The target is a GNAT family acetyltransferase from Bifidobacterium. The binding site spans several of its strands and the neighboring loops and helices, mixing aromatic and aliphatic side chains with charged ones.

Target sequence: MDAITPQFALKLTDAHARDSDQVVLVALDDDHVIGFAELLRTPRPPIDRPEAAELASLYVLADRRRQGVGRMLVEAGKRAVGNDRLALWVAGFNDNAQGFYRHIGFHETGLTQTEDMGLELEMTNY

The starting design is a 66-residue minibinder: VEERFRFDINPRNAAESLSILREIVEELKGHPEVESAQLVVEPRFDPRTGRPTLRVYIFIREKPPR

In silico complex, binder last:
Amino acid sequence: MDAITPQFALKLTDAHARDSDQVVLVALDDDHVIGFAELLRTPRPPIDRPEAAELASLYVLADRRRQGVGRMLVEAGKRAVGNDRLALWVAGFNDNAQGFYRHIGFHETGLTQTEDMGLELEMTNY
Amino acid sequence: VEERFRFDINPRNAAESLSILREIVEELKGHPEVESAQLVVEPRFDPRTGRPTLRVYIFIREKPPR
């Protein structure tokens, strides 16, 4: 397997609830996990964007960053959920992640929230 | 810095979903740049539907760069 090839997508389906449609992608390098992404076909509140999917998680190992893995996970995620329009939350203190998202076409929308994980900023790529 | 991830899993598919997330965490635990990785499961109710759900947290702490 190649370093960037997604291994599989996980769908968590509740037959009665569309917002449970979850896709998990794993980036592998020589059969070792180097990153993962989680997307939701329907964004969770307070994101109020029925036209978009949510990029709920994105992680790339520190020593593998800036090698295009994150961008490839996001692009594969768009294909897996069938939607190029994404919304996400990023930690307000995480300048590196914010910079990465700006580099691949995301921008802050002005919406923020504070959850059990701290201050988060909404970003979209549209 | 510790990276934190939150997954809400439908209990109907919990075994498969947990297996995938556990495999991710176990692989990361073995990675030389990872100081620790941990998976924590918390049963909850989905506030929108009132149905049971499993909330899974993944915590990843990377080794200092030096």

All structures and binding effects described here are computed, and however reasonable they look, none has been measured.

## Round 1: R48N

Problem: What does R48N do in a binder loop?

Solution: The modelled interaction is essentially unchanged. The arginine only grazes the target's R44 and P45, while the asparagine packs against P45. The starting design remains the running best.

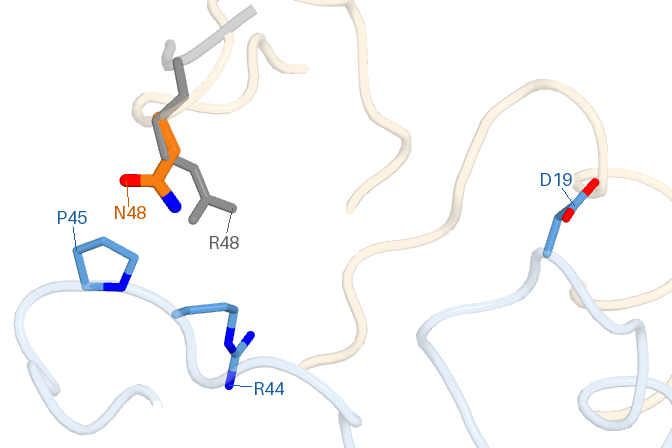
R48N near target D19, R44 and P45, with the old side chain gray, the new one orange and target residues blue. Here and below, any dashes link polar atoms that lie close in one sampled model; only those that persist from model to model count as bonds in the text.

## Round 2: R55S/E62Y

Problem: How does the binder fare with R55S/E62Y, both on its third strand?

Solution: The pair is disfavored by the calculation and dropped. Binder R55 has no steady target contact, but E62 packs against and hydrogen-bonds to target Y59 and forms a salt bridge with target R65. The variant cannot be placed reliably. Losing the carboxylate is a plausible cause, though neither mutation is isolated.

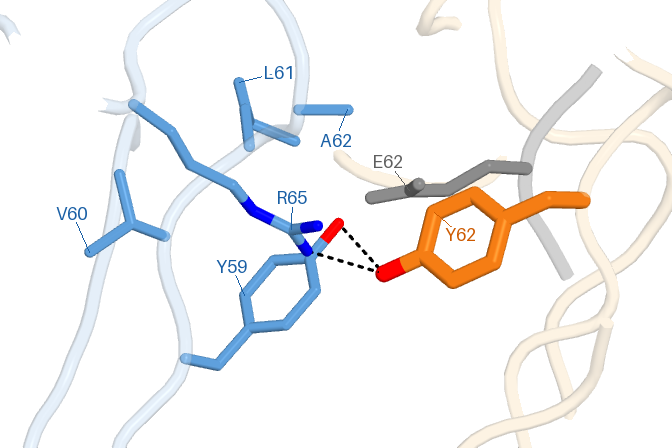
E62Y beside target Y59, L61 and R65.

## Round 3: N10A

Problem: Does trimming a binder loop residue with N10A matter?

Solution: Predicted binding stays about level. Neither side chain holds a contact with the target, and the mutation is not kept.

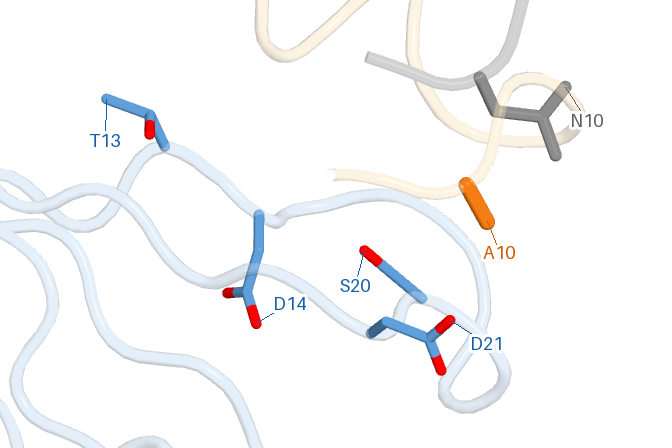
N10A near target T13, S20 and D21.

## Round 4: N10K/I24A/R55P

Problem: What follows from N10K/I24A/R55P, in a loop, the first helix and the third strand?

Solution: This variant is a poorer predicted binder, with an uncertain pose, and is discarded. Of the original residues, only I24 has steady contacts, packing on target V26 and F36. Alanine may leave a gap there, but proline could also disrupt the binder's strand by removing a backbone hydrogen-bond donor.

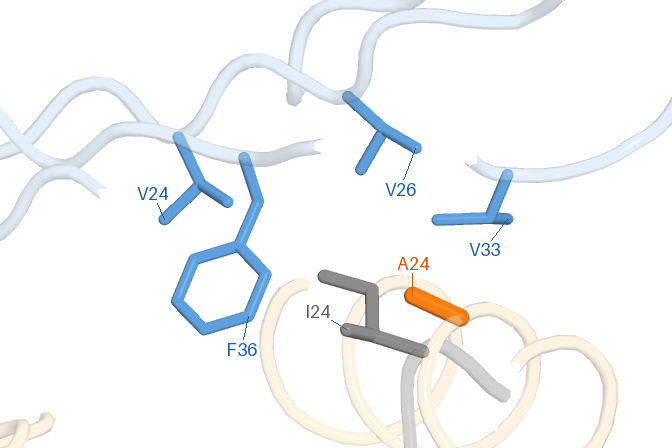
I24A with target V24, V26, V33 and F36.

## Round 5: N13I

Problem: What happens when N13I makes a binder loop position hydrophobic?

Solution: The calculation shows no real preference. Isoleucine packs on target S20, where asparagine has no steady contact, but this brings no evident gain. The starting design stands.

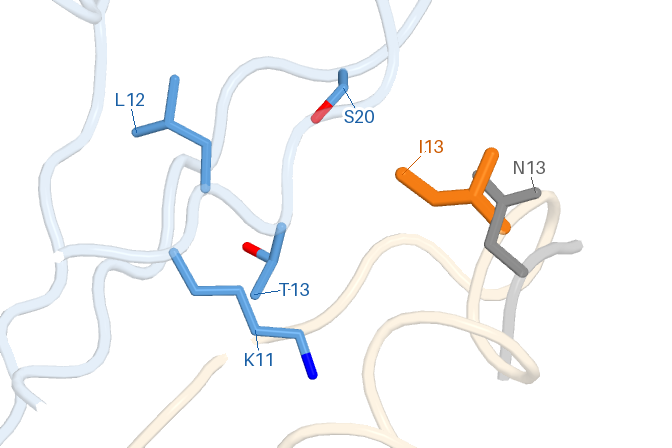
N13I near target L12, T13 and S20.

## Round 6: R4Q/F7Y

Problem: How does the binder's first strand take R4Q/F7Y?

Solution: The modelled interaction gets weaker, so both mutations are dropped. In the running best, R4 lies against target M117 and F7 against target E38. The variant has no dependable pose, leaving open whether the lost charge or the added hydroxyl is responsible.

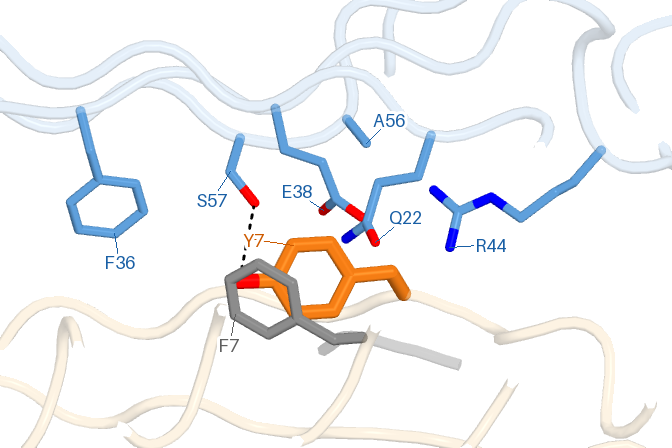
F7Y among target Q22, F36, E38 and S57.

## Round 7: R12W

Problem: What does R12W, a large aromatic in a binder loop, change?

Solution: The design is expected to bind about as well as before. Neither arginine nor tryptophan settles against the target, and the running best stays.

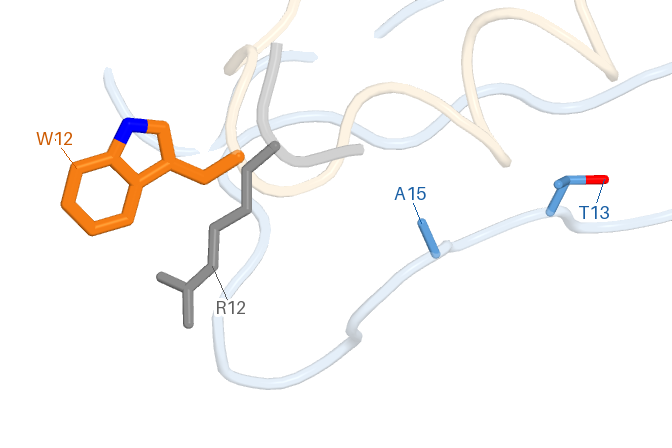
R12W near target T13 and A15.

## Round 8: S17K/V41E

Problem: What is the effect of S17K/V41E, on the first helix and second strand?

Solution: The pair is favored by the calculation and becomes the running best. Serine at binder position 17 has no steady contact, whereas the long, positive lysine hydrogen-bonds to target Q22 and forms a salt bridge with target E38. Position 41 stays out of contact. Lysine is the likelier contributor, although it is not tested alone.

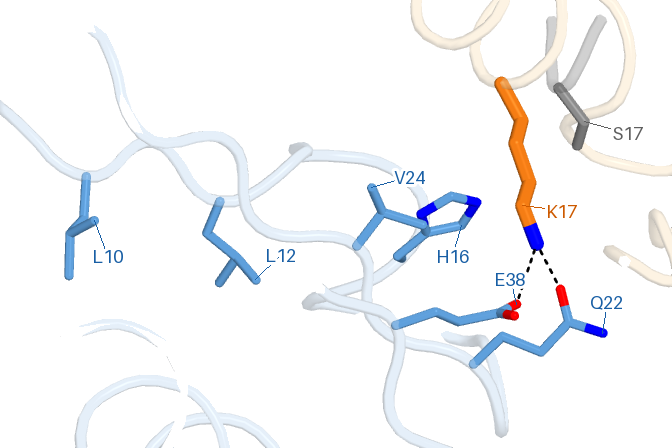
S17K with target H16, Q22, V24 and E38.

## Round 9: K17Q/L28A/E62R

Problem: What comes of K17Q/L28A on the first helix together with E62R?

Solution: The variant is expected to be a much weaker binder and is set aside, with no trustworthy pose. It gives up the charge of binder K17, shortens the leucine that packs on target Y59 and L61, and puts a positive residue where E62 pairs with target R65. Any of these could contribute.

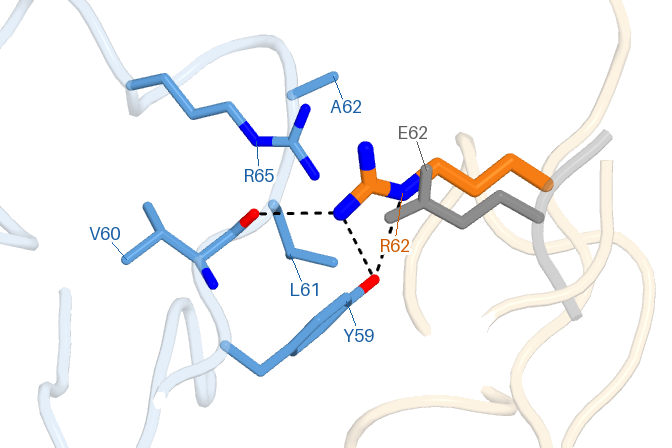
E62R beside target Y59, L61 and R65.

## Round 10: R4M/F5L

Problem: How do the neighboring first-strand mutations R4M/F5L fare?

Solution: They give a poorer predicted binder and are not kept. Methionine still packs on target M117, and leucine retains target F36 and Y59 but loses S57. Binder L28 also leaves target Y59, and binder I60 leaves target F36, despite some new packing elsewhere. The phenylalanine ring may organize this hydrophobic cluster, though removing arginine could matter too.

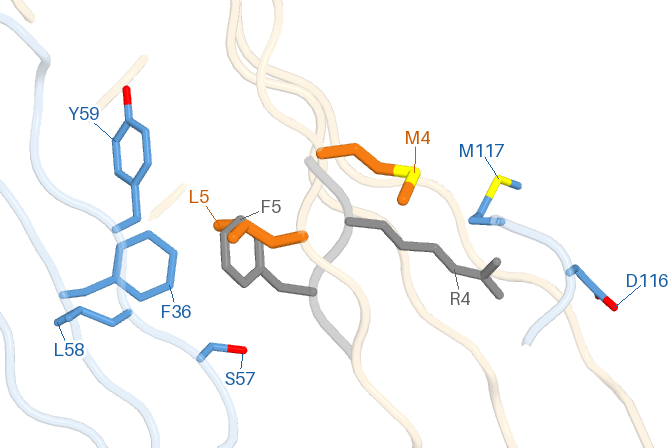
F5L and R4M with target F36, S57, Y59 and M117.

## Round 11: E62V

Problem: What does E62V do on its own?

Solution: The modelled interaction weakens, and glutamate stays. Valine only brushes target Y59, losing the hydrogen bond to it and the salt bridge with target R65. Binder K17 also loses its salt bridge with target E38. This single mutation suggests that position 62 needs reach and a negative charge, consistent with the tyrosine and arginine variants.

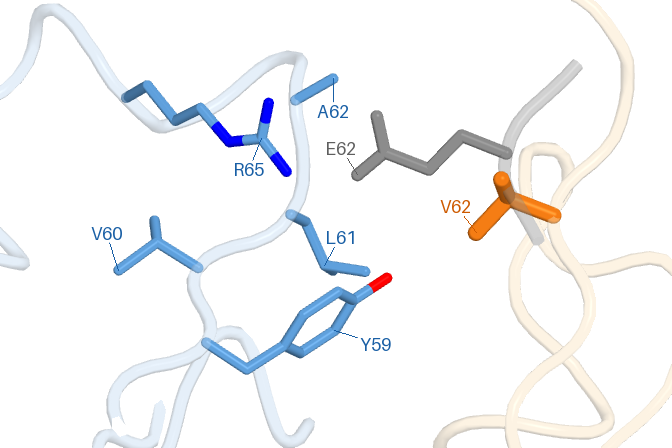
E62V beside target Y59, L61 and R65.

## Round 12: N13H

Problem: How does the binder loop respond to N13H?

Solution: Predicted binding hardly moves, and the running best is retained. Asparagine here skims target A15, H16, D19 and S20, while histidine has no steady contact. The backbone hydrogen bond from binder D8 to target Q22 and the bridge from binder K17 to target E38 both disappear, so neither seems essential.

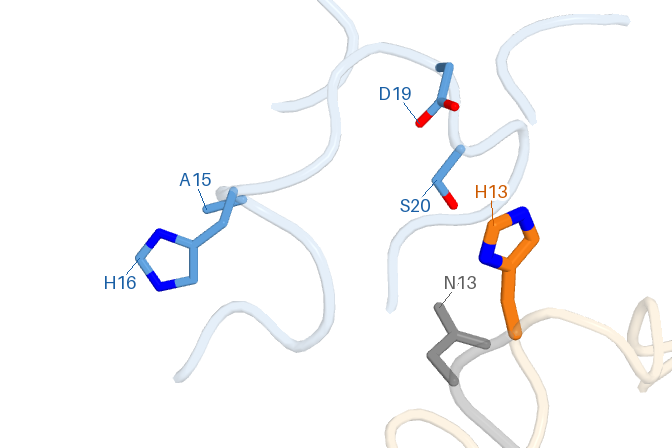
N13H near target A15, H16, D19 and S20.

## Round 13: E27N

Problem: What happens when E27N shortens and neutralizes a side chain on the first helix?

Solution: The modelled interaction gets stronger, making this the running best. Glutamate merely packs on target V33. Asparagine hydrogen-bonds to the backbone of target D31 and V33 and packs on H32 and V33, with some packing reshuffled elsewhere. An amide can both donate and accept hydrogen bonds, which probably suits this backbone better than a carboxylate near an aspartate.

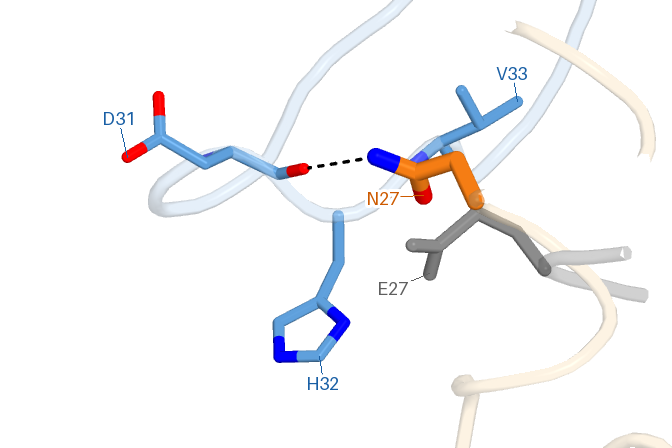
E27N with target D31, H32 and V33.

## Round 14: I20M/P32I/E62M

Problem: What results from I20M/P32I/E62M, in the first helix, a loop and the third strand?

Solution: The calculation strongly disfavors the set, which is dropped without a reliable pose. Binder I20 packs on target T13 and V24, and P32 lightly touches target H32. Methionine at 62 cannot reproduce glutamate's bonds to target Y59, R65 and the A62 backbone. That fits the earlier replacements, but the other mutations may add to the loss.

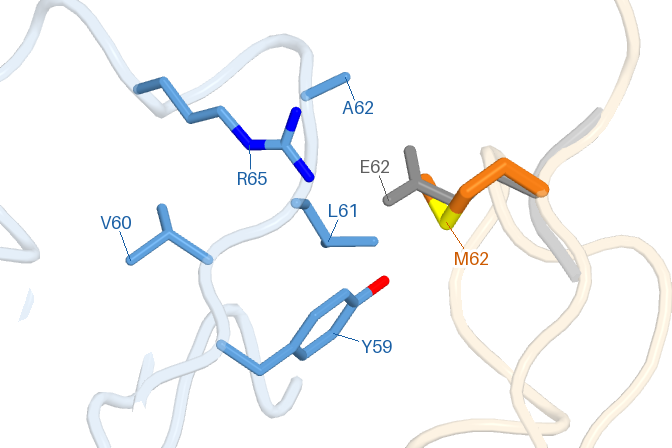
E62M, overlaid on the earlier design's pose, beside target Y59, A62 and R65.

## Round 15: I9L/R12P/N13H

Problem: How does I9L/R12P/N13H, in the first strand and following loop, compare?

Solution: It is a better predicted binder, and all three mutations are carried forward. Binder position 9 still grazes target Q22, position 12 remains out of contact, and position 13 shifts a faint touch from target S20 to H16. These contacts do not explain the gain. Proline might stiffen the loop, but that is conjecture.

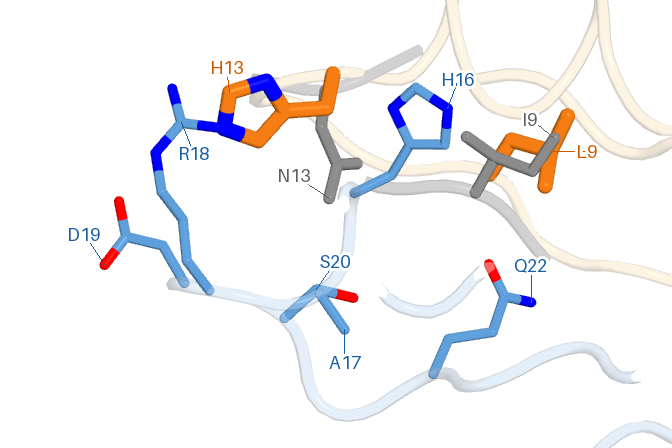
N13H and I9L near target H16, S20 and Q22.

## Round 16: R44G

Problem: What does removing a second-strand side chain with R44G do?

Solution: The design is expected to be a stronger binder and becomes the running best. Binder position 44 has no steady contact before or after, so the effect appears indirect. Binder R48 now forms a salt bridge with target D21, hydrogen-bonds to the backbone of target T42 and packs on target R44, which loses its bridge to binder D8. Glycine may let the loop carrying R48 settle differently.

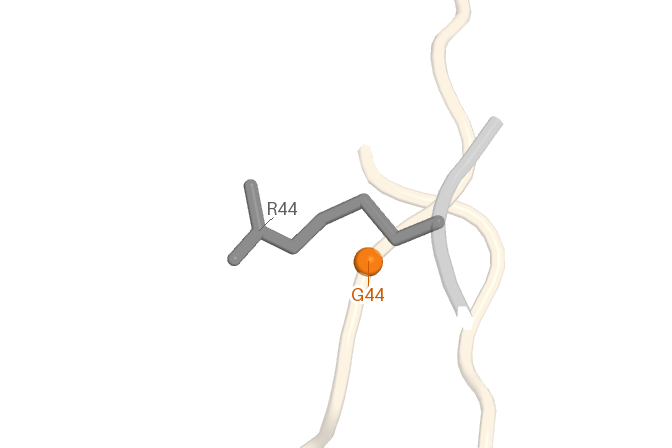
R44G on the binder, with no target residue close enough to be drawn.

## Round 17: K17L/N27Y

Problem: What is the effect of K17L/N27Y on the first helix?

Solution: The pair is disfavored by the calculation and not kept. Leucine packs on target H16 and Q22 in place of lysine's hydrogen bonds to S20 and Q22. Tyrosine packs on target D31 and V33 but loses the bonds to their backbone. Packing, even with new contacts elsewhere, seems a poor exchange for these hydrogen bonds, though the two mutations cannot be separated.

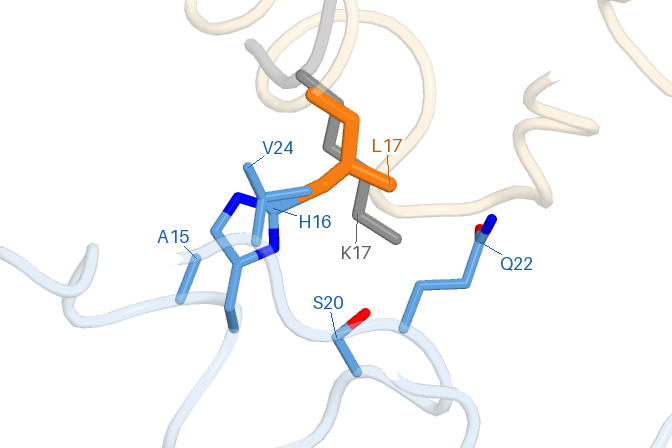
K17L near target H16, S20 and Q22.

## What this target wants

The best design comes from round 16 and carries I9L/R12P/N13H/S17K/E27N/V41E/R44G. It is a far better predicted binder than the start, with a confidently modelled interface.

Final sequence: VEERFRFDLNPPHAAEKLSILREIVENLKGHPEVESAQLVEEPGFDPRTGRPTLRVYIFIREKPPR

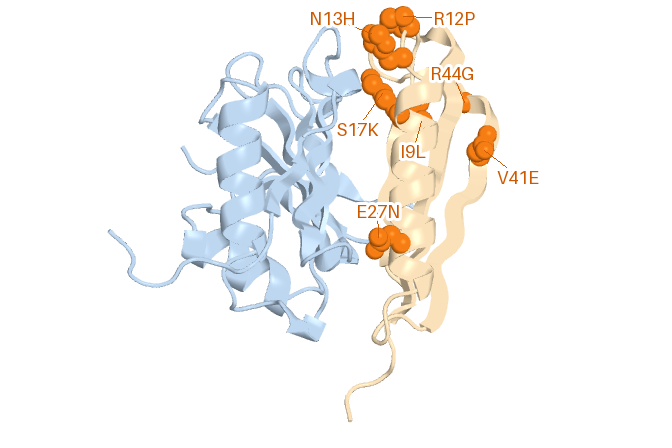
The final complex, with the target pale blue, the binder pale orange and side chains that differ from the start as orange spheres.

The predictions favor a hydrophobic center, with aromatic F5 and F7 and aliphatic I24, L28 and I60 on the binder together covering target V26, V33, F36 and Y59. Variants that shrink this cluster fare worse, though each also carries other mutations.

Around that center, they favor specific polar side chains on the binder: glutamate at 62 for target Y59 and R65, asparagine at 27 for the backbone of target D31 and V33, and lysine at 17 for target S20 and Q22. In the final model, binder R4 and R48 also pair with target D116 and D21. Glycine at binder position 44 is favored despite making no contact, while single mutations at 10, 12 and 13 make little difference.

The calculations argue most consistently against replacing binder E62, and more tentatively against reducing the central side chains or trading the hydrogen bonds at 17 and 27 for hydrophobic bulk.